# Mutation by Mutation: A Minibinder on an M48 Metallopeptidase

Target, an M48 family metallopeptidase from Rhodobacterales (possibly one domain of it): MAPRLEHWSSHLGVATETWGIRPMKTKWGSCNPDKKIVWLNLELAKKPVRAIEYVLLHELAHLISPRHDERFIKVLDDNMPKWRSIRDELNQYPLAAWEDLQALAR
Binder, the 86-residue starting design: PSDIEIVYEEYSELLEELEEIYENGKETKKNLDKAFKRLFNITNFLNWEVYPSASEEELFEEAEDTFDEALELLKRLYIRYIKKNQ

Folding the sequences together gives this model.
């Protein structure tokens, strides 16, 4: 993950003060733009590379725009044209917390 | 109210509803599936749209604790529902 974070940071012209990987219950990643902190969910390690790249790009894009506005969308469109498809794919395979519930609800 | 306050309130309301179903033995496939969809929708909003400030970290943790309680109770309700219908 570190080489890919450095790649996207350099490409976007942004920098993090801190980044890391940790277990997260409800989010694939998070960004604190004021402190320039990016966290990535440990569960991303089980996902295809394209999903990891999308979450990295998404969180680093918040260093450019903290809201999902035209600037944010343009960053995603310019750098990962198929990002909506990747997001939708990721939403079909939710975080591990949901696995038991999905099995029970069948 | 802030986005994280909305999330916490939504989770709390859902947990209260699930607790009432559990206490009264009123689980049905329909009301459990509705609760599951609501729980998923609140969490999707949290996942992609909510970025708590540093001052909101404690409230975010409480919201996630409430999520855990609702998720576990909903699992117990599905298990009890399935056993009744075997």
């Amino acid at each position: 993950m570190a080489p890919r974070l450095e790649h996207w940071s350099s490409h976007l012209g942004v920098a993090t003060e801190t980044w890391g990987i940790r277990p997260m219950k409800t989010k694939w990643g998070s960004c604190n733009p004021d402190k320039k902190i990016v966290w990535l969910n440990l569960e991303l390690a089980k996902k295809p590379v394209r999903a990891i790249e999308y979450v990295l790009l998404h969180e680093l894009a918040h260093l450019i725009s903290p809201r999902h506005d035209e600037r944010f969308i343009k960053v995603l469109d310019d750098n990962m044209p198929k990002w909506r498809s990747i997001r939708d794919e990721l939403n079909q395979y939710p975080l591990a917390a949901w696995e038991d519930l999905q099995a029970l609800a069948r | 109210p802030s986005d994280i306050e909305i999330v916490y309130e939504e989770y709390s309301e859902l947990l209260e509803e699930l607790e009432e179903i559990y206490e009264n033995g009123k689980e049905t496939k329909k009301n459990l599936d509705k609760a599951f969809k609501r729980l998923f929708n609140i969490t999707n909003f949290l996942n992609w749209e909510v970025y708590p400030s540093a001052s909101e970290e404690e409230l975010f943790e409480e919201a996630e604790d409430t999520f855990d309680e609702a998720l576990e109770l909903l699992k117990r309700l599905y298990i009890r529902y399935i056993k009744k219908n075997q």

The target belongs to a family of zinc-dependent proteases, and its His58, Glu59 and His62 form the family's HExxH motif. The binder covers this motif and the surfaces beside it. Helix 2 and helix 3 do most of the work, and the loop between them reaches in as well.

Three regions of the target matter. The first is greasy: Trp98, Leu101, Leu104 and Ala105, which meet binder residues such as Phe36, Leu39, Leu71 and Tyr78. The second is the strip from Met24 to Trp28, rich in lysine and in exposed backbone. The third is a pocket lined by Trp28, Tyr54, His58, Arg87, Leu90 and Asn91, where the binder's Trp48 sits.

Nobody has measured binding here: the structures and the outcomes alike are computed predictions. Each round starts from the baseline, the best design so far, and a mutation is kept only if the baseline changes.

## Round 1: Y78V

Should Y78V go into the design? No; it is predicted to undermine binding badly, and the baseline stays as it is. Tyr78, on binder helix 3, lies against the target's Leu101, Leu104 and Ala105. With valine there, the model no longer places the binder reliably, so no new contacts can be read. The likely reason is size: valine has no aromatic ring and offers much less surface to this greasy patch.

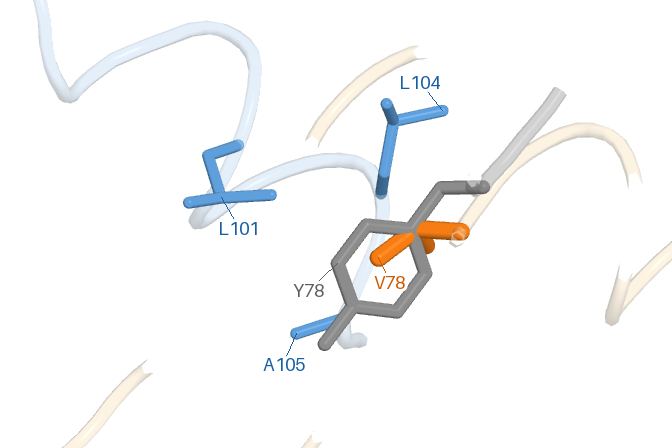
Close-up of Y78V, with the old side chain in gray, the new one in orange and the target's Leu101, Leu104 and Ala105 in blue. Each close-up shows one of several predicted models, with close polar atoms joined by dashes; the description keeps to bonds found in a majority of the models.

## Round 2: E16D and N47D

How do E16D and N47D rate together? Harmful, most likely, and by a wide margin; the baseline stands. Glu16, on helix 1, has no steady contact with the target. Asn47, on helix 2, touches Thr26 and Lys27, its side chain hydrogen-bonds to the backbone of Trp28, and its own backbone bonds to Lys27. The variant's pose is too uncertain to show what survives. Aspartate replaces a neutral amide with a negative charge, which may not satisfy the same hydrogen bonds, but the pair was not tested apart.

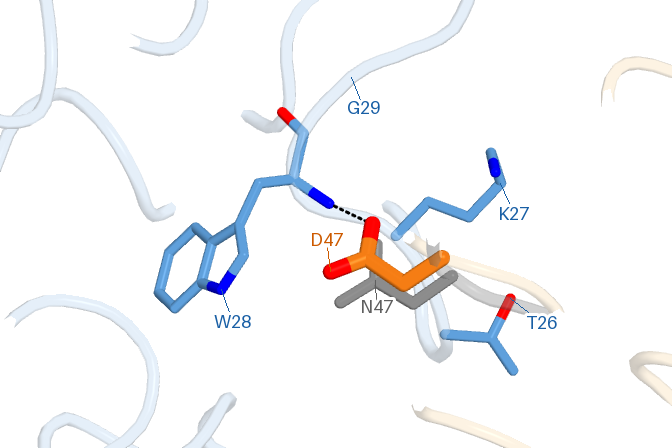
Close-up of N47D beside the target's Thr26, Lys27, Trp28 and Gly29.

## Round 3: F36E and N47D

Do F36E and N47D together strengthen the binder's hold on the target? No, binding is predicted to get weaker, and the baseline is unchanged. Phe36, on helix 2, lies against the target's Trp98, Leu101, Gln102 and Ala105, while Asn47 has the role described in round 2. The model again gives no dependable placement. A charged glutamate is probably a poor substitute for an aromatic ring on a mostly greasy surface, though N47D may share the blame.

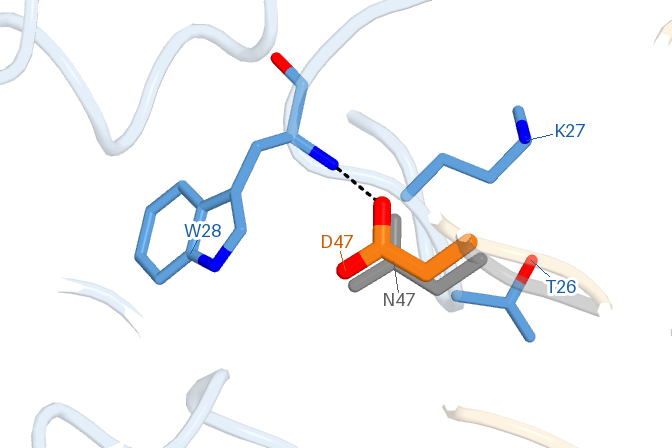
Close-up of N47D beside the target's Thr26, Lys27 and Trp28.

## Round 4: K29S and D33V

What do K29S and D33V do to the binder's affinity for the target? They lower it sharply, by prediction, so the baseline holds. Both residues are on helix 2, near the end of the target chain. The side chain of Lys29 hydrogen-bonds to the backbone of Ala105, and Asp33 only grazes that same residue. The new contacts can't be read with confidence. Serine is much shorter than lysine and may fail to reach Ala105; what D33V adds to the loss is unknown.

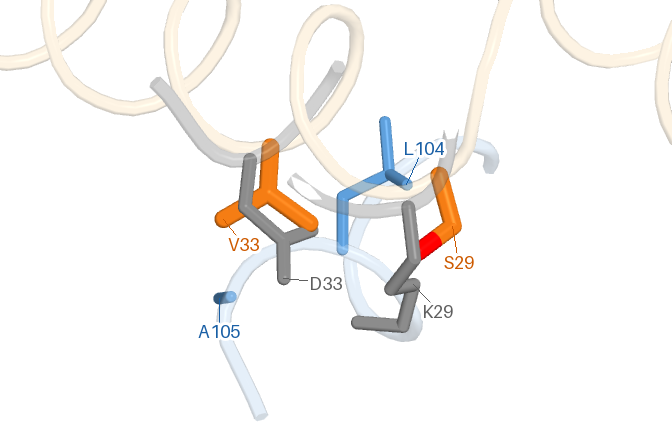
Close-up of K29S and D33V beside the target's Leu104 and Ala105.

## Round 5: F36I and F40K

Do F36I and F40K compromise binding? Yes, the prediction is weaker binding, and the baseline stays. This time the pose is readable. Ile36 keeps Leu101 but loses Trp98, Gln102 and Ala105. Lys40 still lies against Trp98, as Phe40 did. Nearby, the binder's Asn44 gains Asn91, while its Leu71 loses Trp98. The pair removes two aromatic rings from the surface around Trp98, which plausibly costs more than the one new contact returns.

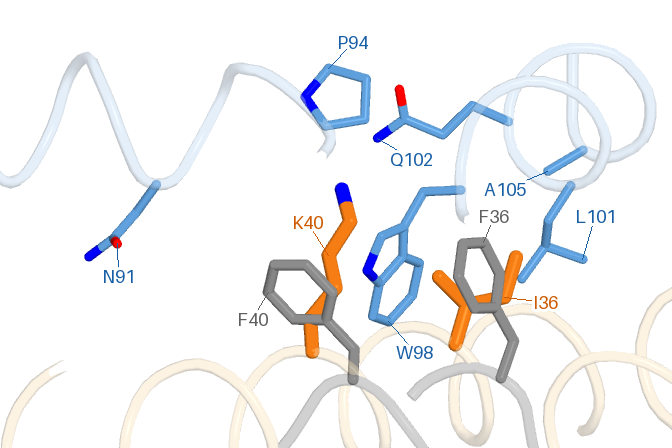
Close-up of F36I and F40K beside the target's Asn91, Pro94, Trp98, Leu101, Gln102 and Ala105.

## Round 6: L46V and L74F

Should L46V and L74F be taken up? No; together they seem to undermine binding severely, and the baseline is kept. Leu46, on helix 2, touches Thr26 and hydrogen-bonds through its backbone to Lys27. Leu74, on helix 3, meets Leu101. No trustworthy pose emerges for the variant. One side chain shrinks and the other grows, so a poorer fit at either spot could be responsible.

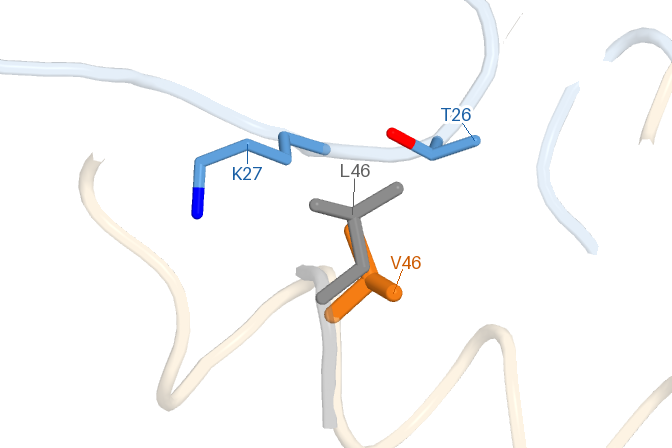
Close-up of L46V beside the target's Thr26 and Lys27.

## Round 7: L39V and T43Q

How do L39V and T43Q rate as a change to binding? Harmful, most likely, and heavily so; the baseline remains. Both residues are on helix 2 and face the target's Trp98, and Thr43 also touches Thr26. The model can't settle the variant at the site. Valine is smaller than leucine, and glutamine is longer and more polar than threonine, so the fit around Trp98 may suffer, but the two effects can't be separated.

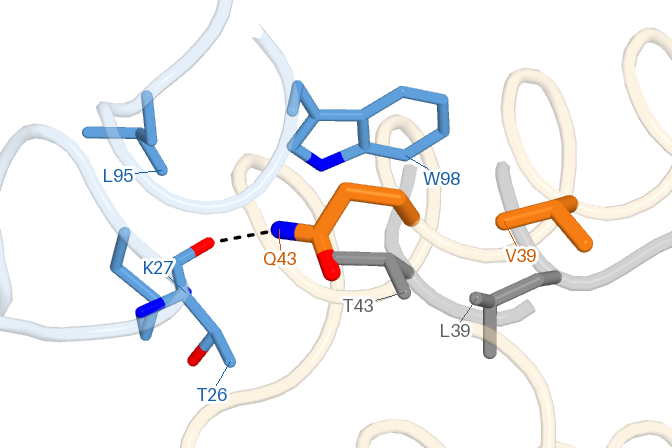
Close-up of L39V and T43Q beside the target's Thr26, Lys27, Leu95 and Trp98.

## Round 8: D65E

Does D65E strengthen how the binder holds the target? No, binding is predicted to stay roughly where it was, and the baseline is not replaced. Asp65, on helix 3, makes only a marginal contact with Lys25, and Glu65 makes no steady one. Elsewhere, the binder's Tyr51 picks up Cys31. The negative charge is kept and little contact was at stake, which fits the flat result.

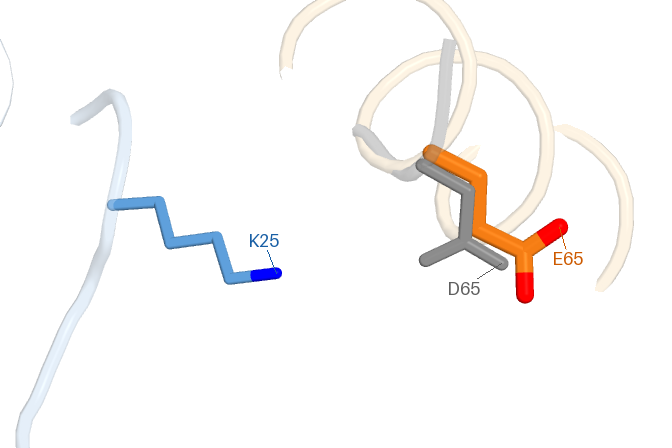
Close-up of D65E beside the target's Lys25.

## Round 9: D68E and I79V

What do D68E and I79V do to affinity? Nothing meaningful, by prediction; the baseline stays. Asp68, on helix 3, forms a salt bridge with the target's Lys25, and Glu68 forms it too. Further along the helix, Ile79 touches Leu104, and so does Val79. Both swaps are conservative: one keeps the charge, the other keeps a greasy side chain.

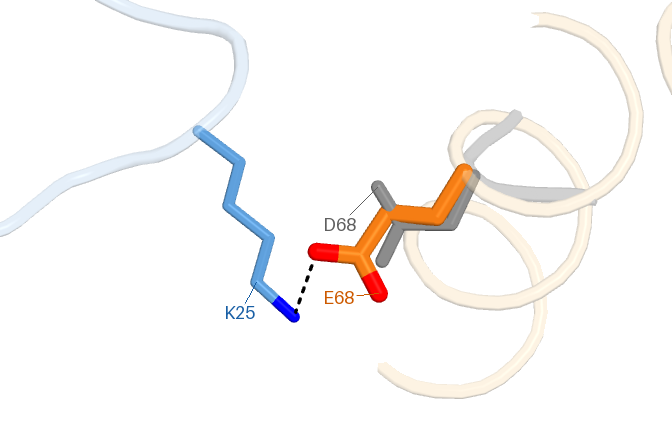
Close-up of D68E beside the target's Lys25.

## Round 10: F60K and D68E

Do F60K and D68E compromise binding? Yes, and the predicted damage is large; the baseline stands. Phe60, at the start of helix 3, rests against the target's Lys27, and Asp68 pairs with Lys25. The variant has no reliable pose. D68E was tolerated beside I79V in round 9, so suspicion leans towards F60K, which sets a positive charge near a lysine. No round tests F60K alone.

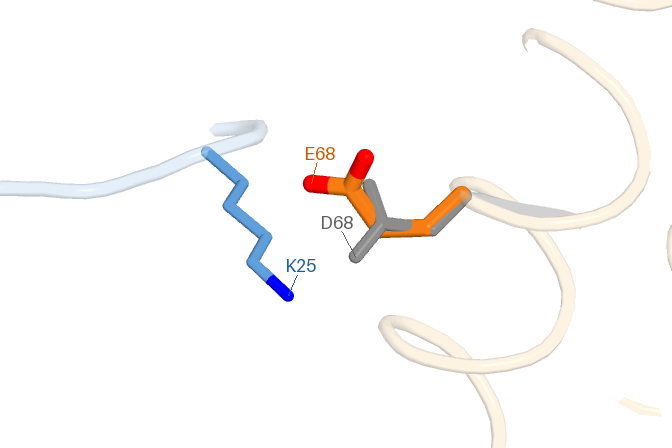
Close-up of D68E beside the target's Lys25, with the variant laid onto the earlier design's pose.

## Round 11: N47E and K75S

Should N47E and K75S go in? No; the pair is predicted to undermine binding strongly, and the baseline is kept. Asn47 makes the hydrogen bonds to Lys27 and Trp28 described in round 2. Lys75, on helix 3, forms a salt bridge with the target's Asp100 and touches Leu104. The new arrangement can't be read. Serine has no charge to offer Asp100, and glutamate is both larger than asparagine and charged, so either change could hurt.

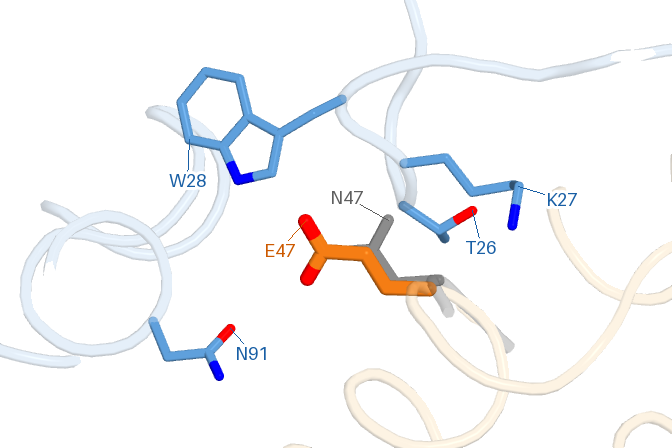
Close-up of N47E beside the target's Thr26, Lys27, Trp28 and Asn91.

## Round 12: A54D and D68E

How do A54D and D68E rate together? Beneficial, most likely, and this variant becomes the new baseline. Ala54, at the start of helix 3, just grazes the target's Lys35. Asp54 forms a salt bridge with Lys35 and a hydrogen bond to Asn32. Glu68 keeps the salt bridge to Lys25, and Tyr51 now also touches Ser30 and Cys31. The new opposite-charge pair at Lys35 is a plausible source of the gain, though A54D was not tried alone.

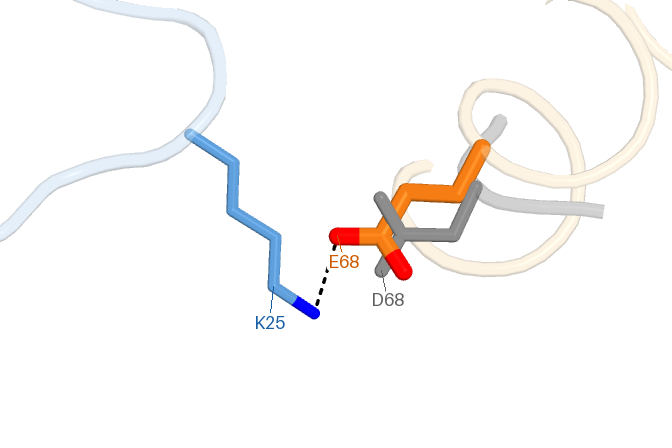
Close-up of D68E beside the target's Lys25.

## Round 13: L46Y and I82L

Do L46Y and I82L strengthen the binder's hold? No, binding is predicted to get much weaker, and the round 12 design remains the baseline. Leu46 touches Thr26 and bonds through its backbone to Lys27; Ile82, late in helix 3, has only a fringe contact with Leu104. The pose is not dependable. Tyrosine is far bulkier than leucine and may not fit at 46, while I82L is a modest change at the edge.

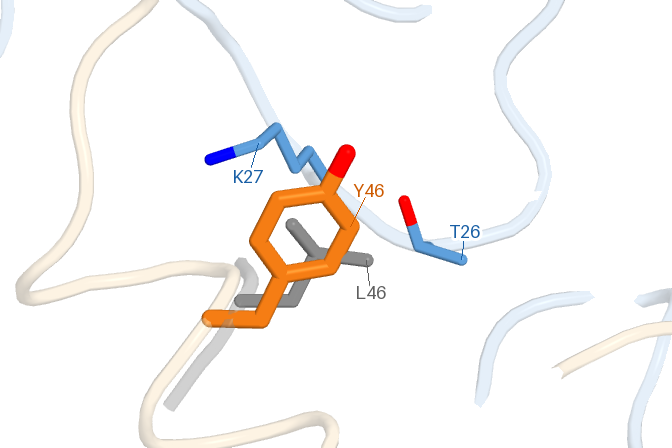
Close-up of L46Y beside the target's Thr26 and Lys27.

## Round 14: F40W and Y51Q

What do F40W and Y51Q do to affinity? They raise it, by prediction, and the variant becomes the baseline. Phe40 lies against Pro94 and Trp98; Trp40 keeps both and adds Asn91. In the loop, Tyr51 touches Ser30, Cys31, Glu59 and His62 and hydrogen-bonds to His58, Glu59 and His62. Gln51 keeps only His62, by touch and by hydrogen bond. The backbone of Trp48 gains a bond to His58. The larger aromatic surface at 40 may outweigh the contacts lost at 51, but the pair was scored as one.

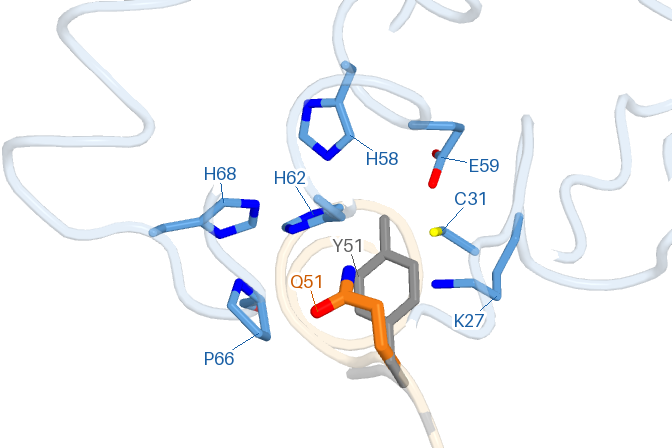
Close-up of Y51Q beside the target's Lys27, Cys31, His58, Glu59, His62, Pro66 and His68.

## Round 15: P52F

Does P52F compromise binding? It doesn't; it is predicted to strengthen it, and the design carrying it is the new baseline. Pro52, in the loop, has no steady contact, whereas Phe52 lies against the target's Lys27. Around it, Leu46 also reaches Lys27, Phe60 reaches Met24, and Glu57 forms a salt bridge with Arg22. Glu49 loses its hydrogen bond to His68. As the only mutation, P52F accounts for the gain, probably because a large ring now covers surface that proline left bare.

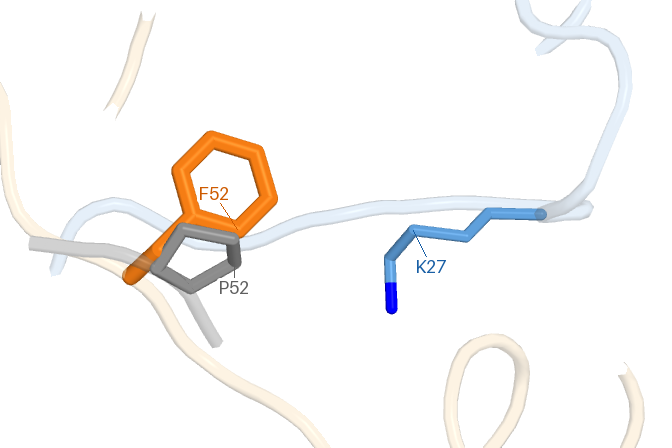
Close-up of P52F beside the target's Lys27.

## Round 16: L46M and E49D

Should L46M and E49D be adopted? No; they seem to undermine binding, and the baseline stays. Met46 keeps Thr26 and the backbone bond to Lys27 but loses its side-chain contact with Lys27. Asp49 hydrogen-bonds to His68, which Glu49 merely touches. The lost contact at 46 may matter more than the bond gained at 49, though the contacts alone don't settle it.

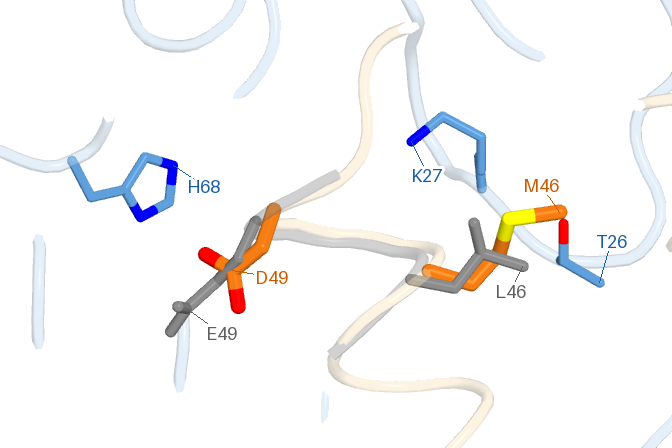
Close-up of L46M and E49D beside the target's Thr26, Lys27 and His68.

## Round 17: W48F

How does W48F rate as a change to binding? Harmful, most likely, and severely; the baseline is kept. Trp48, on helix 2, fills the pocket of Trp28, Tyr54, His58, Arg87 and Leu90 and hydrogen-bonds to Asn91. Phe48 touches only Trp28 and Asn91, and its backbone bonds to His68 instead of His58. Asn47 and Glu49 each gain a hydrogen bond, to the Thr26 backbone and to His68, while Trp40 loses Asn91. Phenylalanine is smaller and its side chain can't hydrogen-bond, which likely explains the drop.

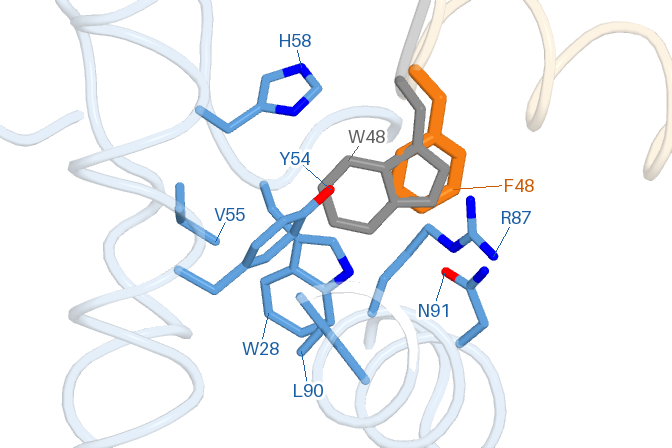
Close-up of W48F beside the target's Trp28, Tyr54, Val55, His58, Arg87, Leu90 and Asn91.

## The design that comes out on top

The best design overall is the one from round 15. It carries F40W, Y51Q, P52F, A54D and D68E, and its binding is predicted to be far better than that of the start.

Final binder: PSDIEIVYEEYSELLEELEEIYENGKETKKNLDKAFKRLWNITNFLNWEVQFSDSEEELFEEAEDTFEEALELLKRLYIRYIKKNQ

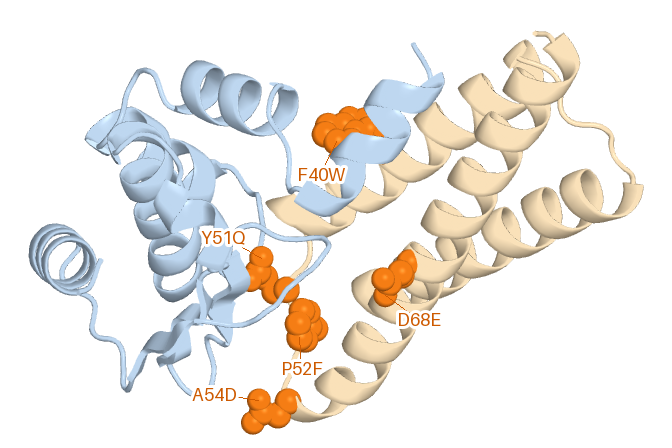
The whole final complex, with the target in pale blue, the binder in pale orange and the side chains that differ from the start as orange spheres.

## What this target wants from a binder

The predictions favor a large aromatic side chain in the pocket by Asn91: Trp48 is the clearest case, since even phenylalanine costs a great deal when swapped in alone. Tyr78 is equally clear against Leu101, Leu104 and Ala105, where valine fails. Around Trp98, they favor greasy residues at 36 and 39 and a broad ring at 40, though those positions were only tested in pairs.

Along the lysine-rich strip, they favor keeping Leu46 and Asn47. Every variant containing a replacement at either position fared worse, always with a second mutation present. An aromatic at 52 helps by itself, and Phe60 looks worth keeping.

Charges should answer the target's own: acids at 54 and 68 facing Lys35 and Lys25, and lysine at 75 facing Asp100. At 68 either acid seems to serve. What to avoid, on this evidence, is shrinking the large side chains, putting charge on the greasy patch, or placing a positive charge beside the target's lysines.